# Side-chain swaps in a minibinder against a Streptomyces carrier domain-containing protein

The target is a carrier domain-containing protein from Streptomyces.

Target sequence: MKVSTQDQVAEVWRELLELDAVAVDQDFFELGGHSMLAVQVLYRLTEVTGVELALEDFFELGTIEEVAAELDRQRADRPAAELVFEGEL

Starting binder sequence: SRERERARFERYIEFIIELFEDVKEAHEAGDDELFRLLARLLFRFMDRVLERYAGDPELGPILRKVADVVRRSIDELLREAQ

All structures and binding outcomes described here are computational estimates, and none has been measured.

## D to G at position 22 and R to K at position 52

Relative to the starting design, which is the first baseline, these swaps are predicted to strongly disfavor complex formation. Binder D22, on helix 1, hydrogen bonds to target S35 and the backbone of M36, while binder R52, on helix 2, only grazes target E60. The mutant cannot be placed reliably on the target. Glycine removes the bonding side chain and may also loosen the helix, although its effect cannot be separated from the lysine's.

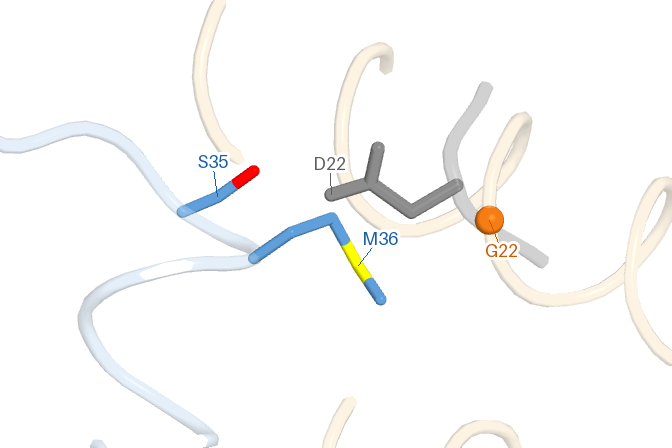
D to G at binder position 22, with the old side chain in gray, the new residue in orange, and target S35 and M36 in blue. Only one of the repeated predictions is pictured each time, with dashes for its possible hydrogen bonds; only those that persist from model to model count as bonds in the text.

## D to Y at position 22 and D to A at position 68

This pair appears detrimental to predicted binding. The aspartate that bonds to target S35 and M36 is again removed, whereas binder D68, on helix 3, has no lasting contact to lose. Position 22 is thus the likelier cause, but the modelled complex is too uncertain to show what the tyrosine does.

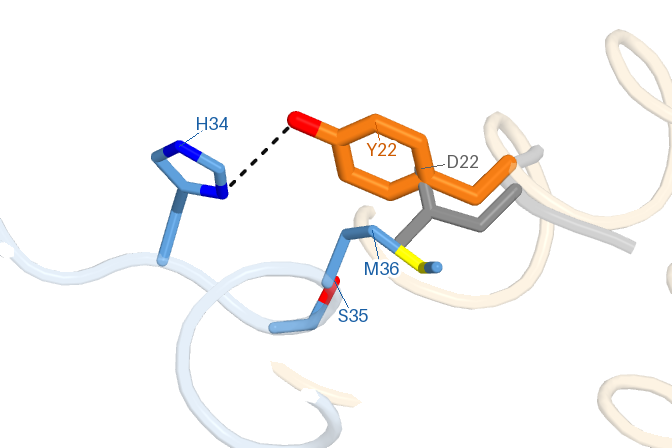
D to Y at binder position 22, beside target H34, S35 and M36.

## V to I at position 23 and R to A at position 40

The computed result for these swaps is weaker binding. Neither binder position holds a steady contact with the target before or after, but the salt bridge from binder R44 to target E56 disappears. Position 40 lies one turn from R44 on helix 2, so an indirect effect is plausible.

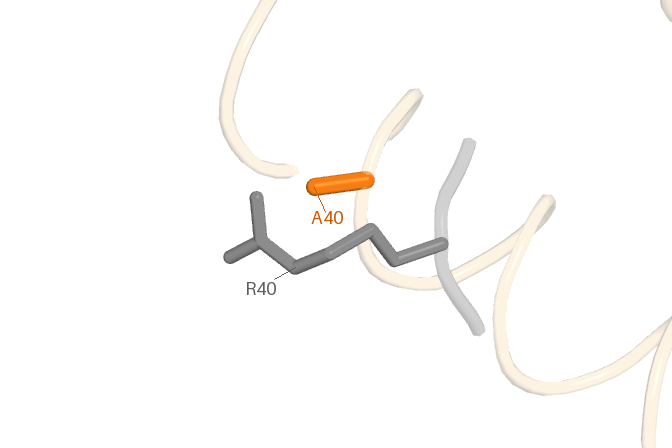
R to A at binder position 40, with no target residue near enough to draw.

## R to V at position 11 and R to Y at position 52

Introduced into the baseline, these swaps produce a large loss in predicted binding. Binder R11, on helix 1, and R52 only brush target F59 and E60, respectively, and the mutant has no dependable pose. Such light contacts explain little, though removing two positive charges may reduce attraction to this acidic target.

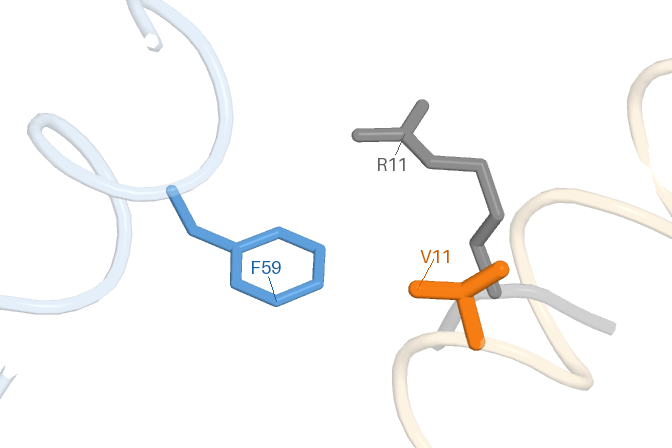
R to V at binder position 11, beside target F59.

## E to A at position 14, I to R at position 17 and V to I at position 23

Compared with the baseline, this mutant seems to disfavor complex formation in the model. All three positions lie on helix 1, and neither the old nor the new residues engage the target consistently. Binder R48 loses its salt bridge to target D57, but the contacts do not reveal how swaps on another helix lead to this.

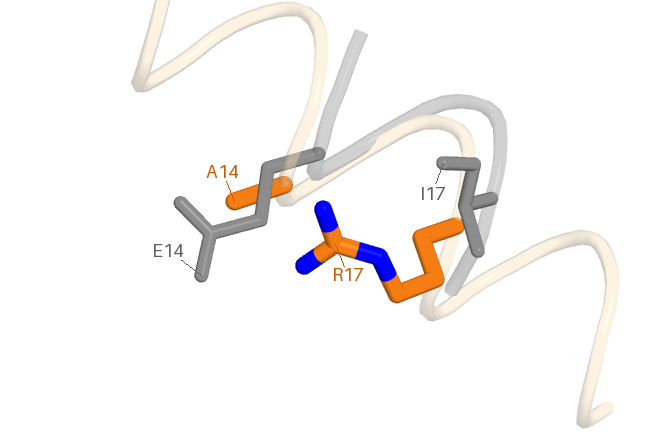
E to A at binder position 14 and I to R at position 17, with no target residue in drawing range.

## R to L at position 8, L to F at position 19 and D to M at position 22

Together these swaps appear highly detrimental to modelled binding. In the baseline, binder R8 forms a salt bridge with target E60, binder L19 rests against target S35, and binder D22 supplies its hydrogen bonds. No convincing complex emerges for the mutant. The nonpolar replacements cannot reproduce the polar links, and phenylalanine may crowd target S35.

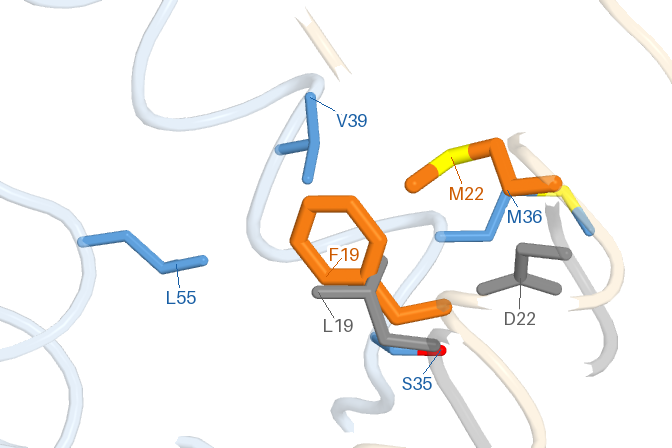
L to F at binder position 19 and D to M at position 22, with target S35, M36, V39 and L55.

## E to Y at position 18, R to E at position 48 and R to E at position 52

Much weaker binding is computed for this combination. Binder E18 ordinarily hydrogen bonds to the backbone of target S35, and binder R48 pairs with target E56 and D57. The mutant's placement is unresolved. Charge repulsion is a reasonable inference, since two new glutamates on helix 2 would face the target's acidic E56, D57 and E60.

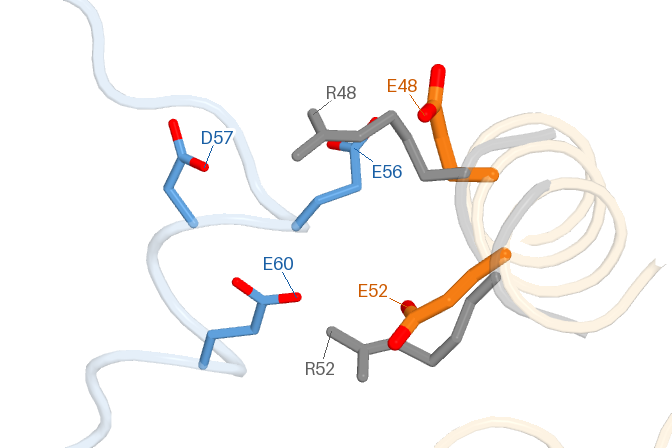
R to E at binder positions 48 and 52, opposite target E56, D57 and E60.

## L to I at position 38, F to D at position 45 and R to N at position 48

Made in the baseline, these helix 2 swaps produce a steep drop in expected binding. Binder L38 lies against target M36 and V39, binder F45 against target E56 and F59, and binder R48 bridges to target E56 and D57. The mutant yields no trustworthy arrangement. Replacing an aromatic ring with a carboxylate beside target E56, while also removing a positive charge, probably harms both packing and electrostatics.

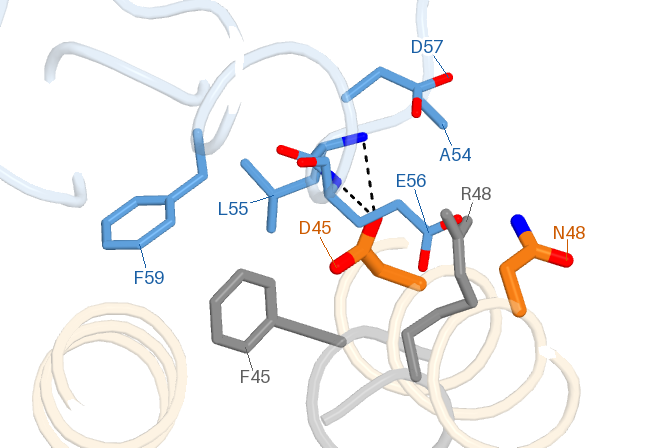
F to D at binder position 45 and R to N at position 48, with target A54, L55, E56, D57 and F59.

## D to Y at position 22, L to Y at position 41 and E to A at position 80

Relative to the baseline, these swaps are predicted to favor complex formation. Binder Y22 exchanges the aspartate's hydrogen bonds for one to target H34 and lays its ring against target H34 and M36. On helix 2, binder L41 reaches only target V39, whereas Y41 also covers target L42 and L55. Position 80, on helix 3, has no steady contact in either form.

Elsewhere, binder E18 and L19 gain hydrogen bonds to target S35, and L19 now meets target V39. Binder Y12 and L34 stop packing against target E60 and M36, respectively, and binder R44 loses its bridge to target E56. Broader aromatic coverage plausibly outweighs these losses. Because Y22 fares worse when paired with A68, Y41 may be important, but no mutant isolates it. All three swaps enter the baseline.

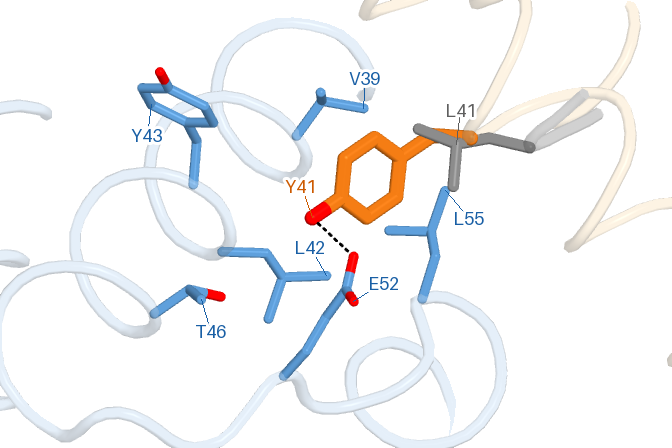
L to Y at binder position 41, with target V39, L42, Y43, T46, E52 and L55.

## H to F at position 27 and R to D at position 44

These two swaps appear beneficial to predicted binding. Binder R44, which in this baseline pairs with target E52, gives way to an aspartate without a stable partner, and position 27 on helix 1 has no regular target contact before or after. The contacts do not explain the gain. Both swaps are carried forward.

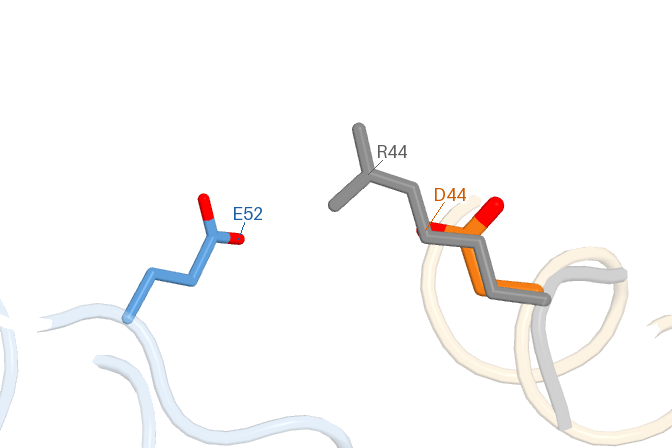
R to D at binder position 44, near target E52.

## E to S at position 18, R to N at position 40 and Y to F at position 41

The calculation for this mutant gives far weaker binding. Binder S18 still hydrogen bonds to target S35 but lacks the glutamate's packing and backbone bond. Binder N40 gives up the salt bridge that R40 now makes with target E52, and binder F41 retains target V39 and L55 but not L42. Binder L37 also parts from target V39 and Y43, and binder R48 loses its bridge to target E56. Each new side chain is shorter, suggesting a shared loss of reach.

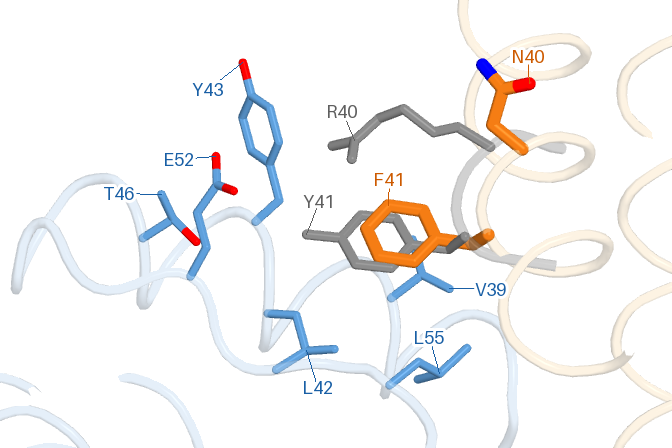
Y to F at binder position 41 and R to N at position 40, with target V39, L42, Y43, T46, E52 and L55.

## Y to F at position 22 and R to T at position 48

Introduced into the baseline, this pair produces a large loss in modelled binding. Binder F22 still sits against target H34 and M36 but has no hydroxyl to bond with the histidine. Binder T48 touches target E56 without the arginine's salt bridges to E56 and D57. Packing survives at both sites, which points to the polar interactions, although their shares are unknown.

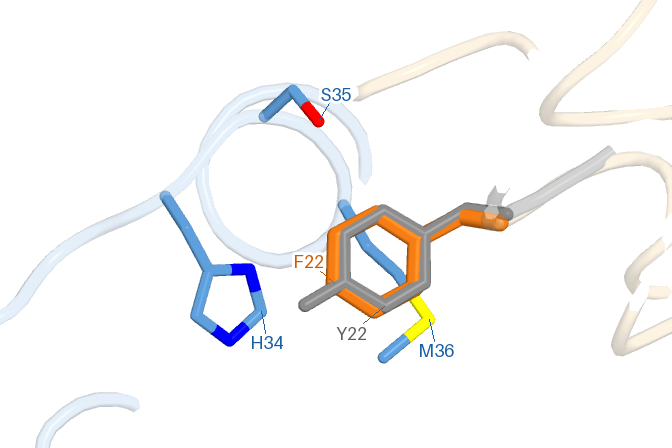
Y to F at binder position 22, beside target H34, S35 and M36.

## K to R at position 24 and D to N at position 56

Against the baseline, these swaps seem to leave predicted complex formation essentially unaffected. Both are conservative changes, on helix 1 and in a binder loop, at positions with no persistent target contact. A hydrogen bond appears between binder Y41 and target E52 without evident benefit, and the swaps are not kept.

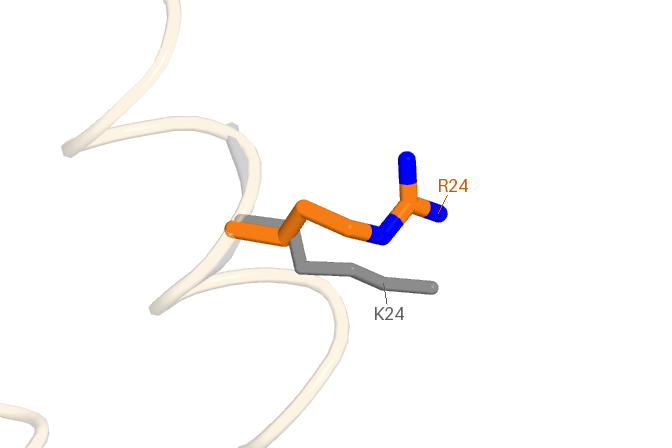
K to R at binder position 24, with no target residue close enough to show.

## E to T at position 18 and R to H at position 40

This combination appears severely detrimental to computed binding. Binder T18 scarcely reaches target S35, losing the glutamate's hydrogen bonds, and binder H40 makes a hydrogen bond to target E52 in place of a salt bridge. Binder R48 gains contact with target A54 but loses its bridges to target E56 and D57. As with serine and asparagine earlier, shorter, largely neutral residues seem poorly suited to this pair of positions.

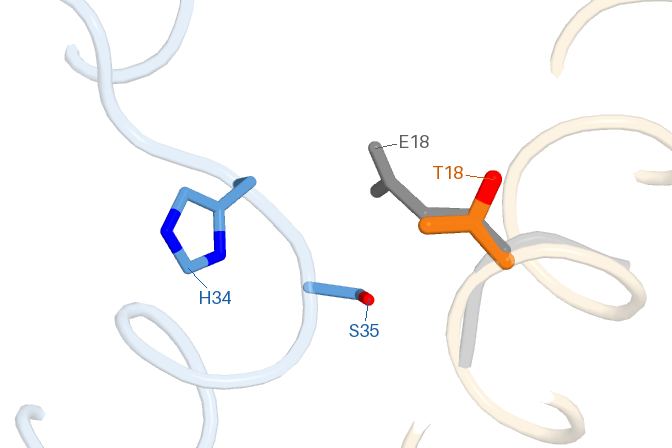
E to T at binder position 18, beside target H34 and S35.

## F to K at position 15, E to Q at position 18 and L to M at position 37

For these three swaps, the computed binding is much weaker. Binder F15, on helix 1, nestles among target F29, S35, L55 and F59, binder E18 bonds to target S35, and binder L37, on helix 2, leans on target V39 and Y43. The mutant cannot be positioned with confidence. Placing a charged lysine in a mostly hydrophobic patch is a likely cause, though the other swaps may contribute.

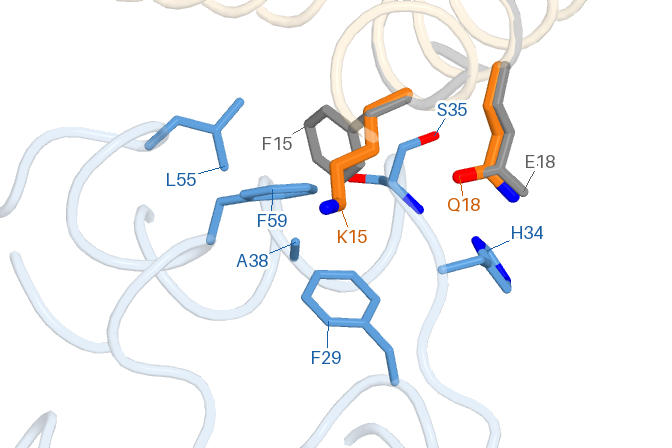
F to K at binder position 15 and E to Q at position 18, laid onto the baseline pose, with target F29, H34, S35, A38, L55 and F59.

## Y to W at position 22 and L to V at position 37

Added to the baseline, these swaps produce a sharp fall in predicted binding. Binder W22 preserves packing with target H34 and M36 but not the hydrogen bond to H34. The shorter binder V37 loses target Y43 and only skims target V39. Either loss could matter, as could valine's lower helix propensity.

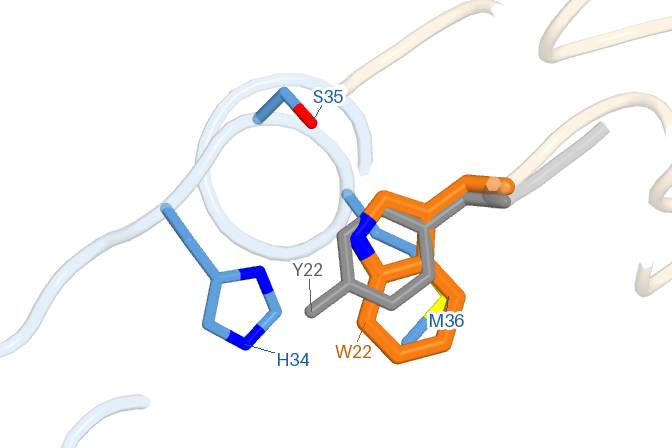
Y to W at binder position 22, beside target H34, S35 and M36.

## V to I at position 23 and L to G at position 38

Relative to the baseline, this pair is expected to favor complex formation. Binder L38 packs against target M36 and V39, which G38 only grazes, and binder I23 gains a faint contact with target M36. Their neighbors make up the difference: binder L19 now lies against target M36, and binder L34 against target M36 and Q40. The gain comes even though binder Y22 loses its hydrogen bond to target H34 and binder R48 its salt bridges.

Removing the leucine may let the surfaces settle closer around target M36. I23 also occurs in two mutants that fare worse, which suggests a role for the glycine without establishing it. Both swaps join the baseline.

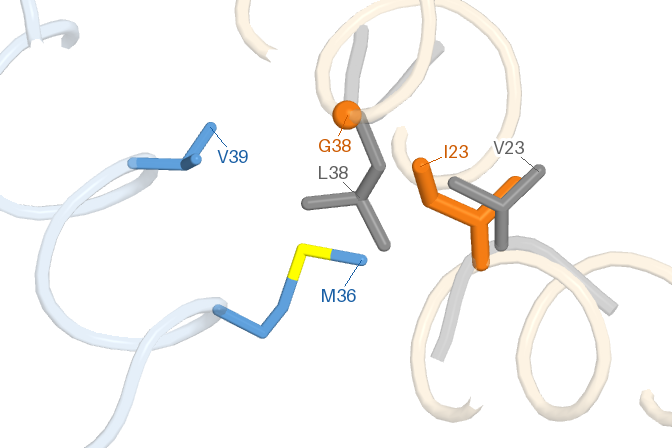
L to G at binder position 38 and V to I at position 23, with target M36 and V39.

## R to Y at position 11 and F to L at position 45

These swaps appear detrimental to binding in the prediction. Binder Y11 rests on target F59, as R11 does in this baseline. Binder L45 keeps target L55 and E56 but no longer reaches F59, while binder Y12 gains packing with target E56. The missing ring-to-ring contact at position 45 is the simplest explanation, although it is not tested alone.

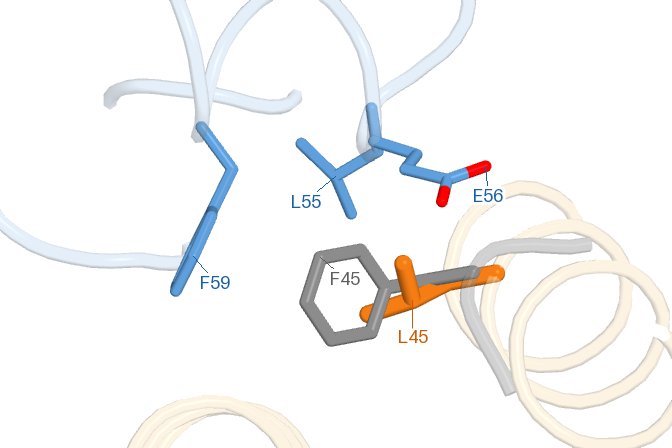
F to L at binder position 45, with target L55, E56 and F59.

## Y to W at position 12 and Y to L at position 41

The computed outcome for this pair is far weaker binding. Binder Y12, on helix 1, hydrogen bonds to target E56 and E60 and contacts target F59, while binder Y41 spans target V39, L42 and L55. No reliable complex is obtained for the mutant. Tryptophan lacks the hydroxyl, and leucine at position 41 reaches only target V39 in the starting design, so both sites may suffer.

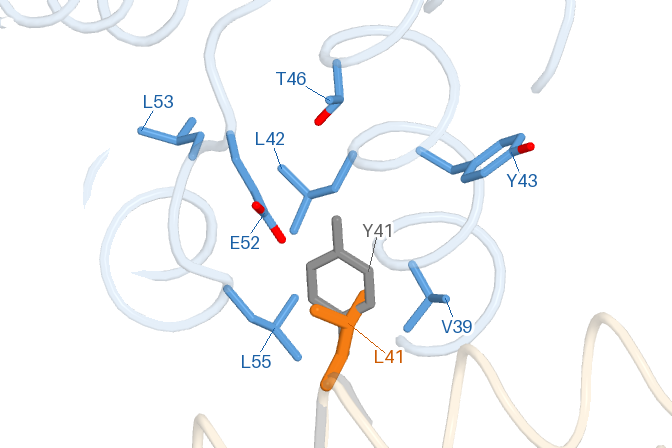
Y to L at binder position 41, with target V39, L42, Y43, T46, E52, L53 and L55.

## The final design and what the predictions favor

The best design is the baseline formed by V to I at position 23 and L to G at position 38. It also inherits D to Y at position 22, H to F at position 27, L to Y at position 41, R to D at position 44 and E to A at position 80. Its predicted binding is far better than that of the starting design, and its interface is modelled with confidence.

Final sequence: SRERERARFERYIEFIIELFEYIKEAFEAGDDELFRLGARYLFDFMDRVLERYAGDPELGPILRKVADVVRRSIDELLRAAQ

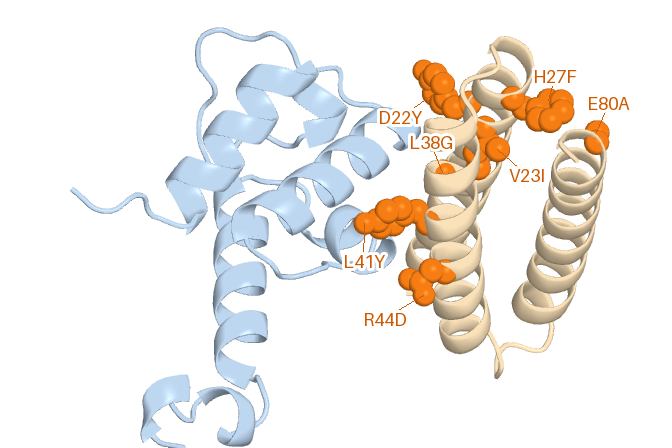
The whole final complex, with the target in pale blue, the binder in pale orange, and side chains that differ from the start as orange spheres.

The predictions favor an aromatic and aliphatic center on binder helices 1 and 2, although every mutant combines swaps and each positional preference is therefore an inference. Binder F15 and F45 cover target L55 and F59, binder Y41 spans target V39, L42 and L55, and binder Y22 lies against target H34 and M36. Leucines at binder positions 19, 34 and 37 together cover target M36, V39, Q40 and Y43, apparently helped by the pairing of a small residue at position 38 with isoleucine at 23.

Around this center, the predictions favor polar side chains with long reach. Binder E18 bonds to target S35, binder Y12 to target E56 and E60, and binder R40 and R52 pair with target E52 and E56, respectively. Binder R11 packs against target F59 and binder R48 against target A54 and E56, so not every useful contact of an arginine need be a salt bridge.

The models disfavor combinations that put charge at binder positions 15 or 45, place acids at 48 and 52, shorten the side chains at 18, 37 or 40, or replace the tyrosines at 12, 22 or 41, even with other aromatic residues.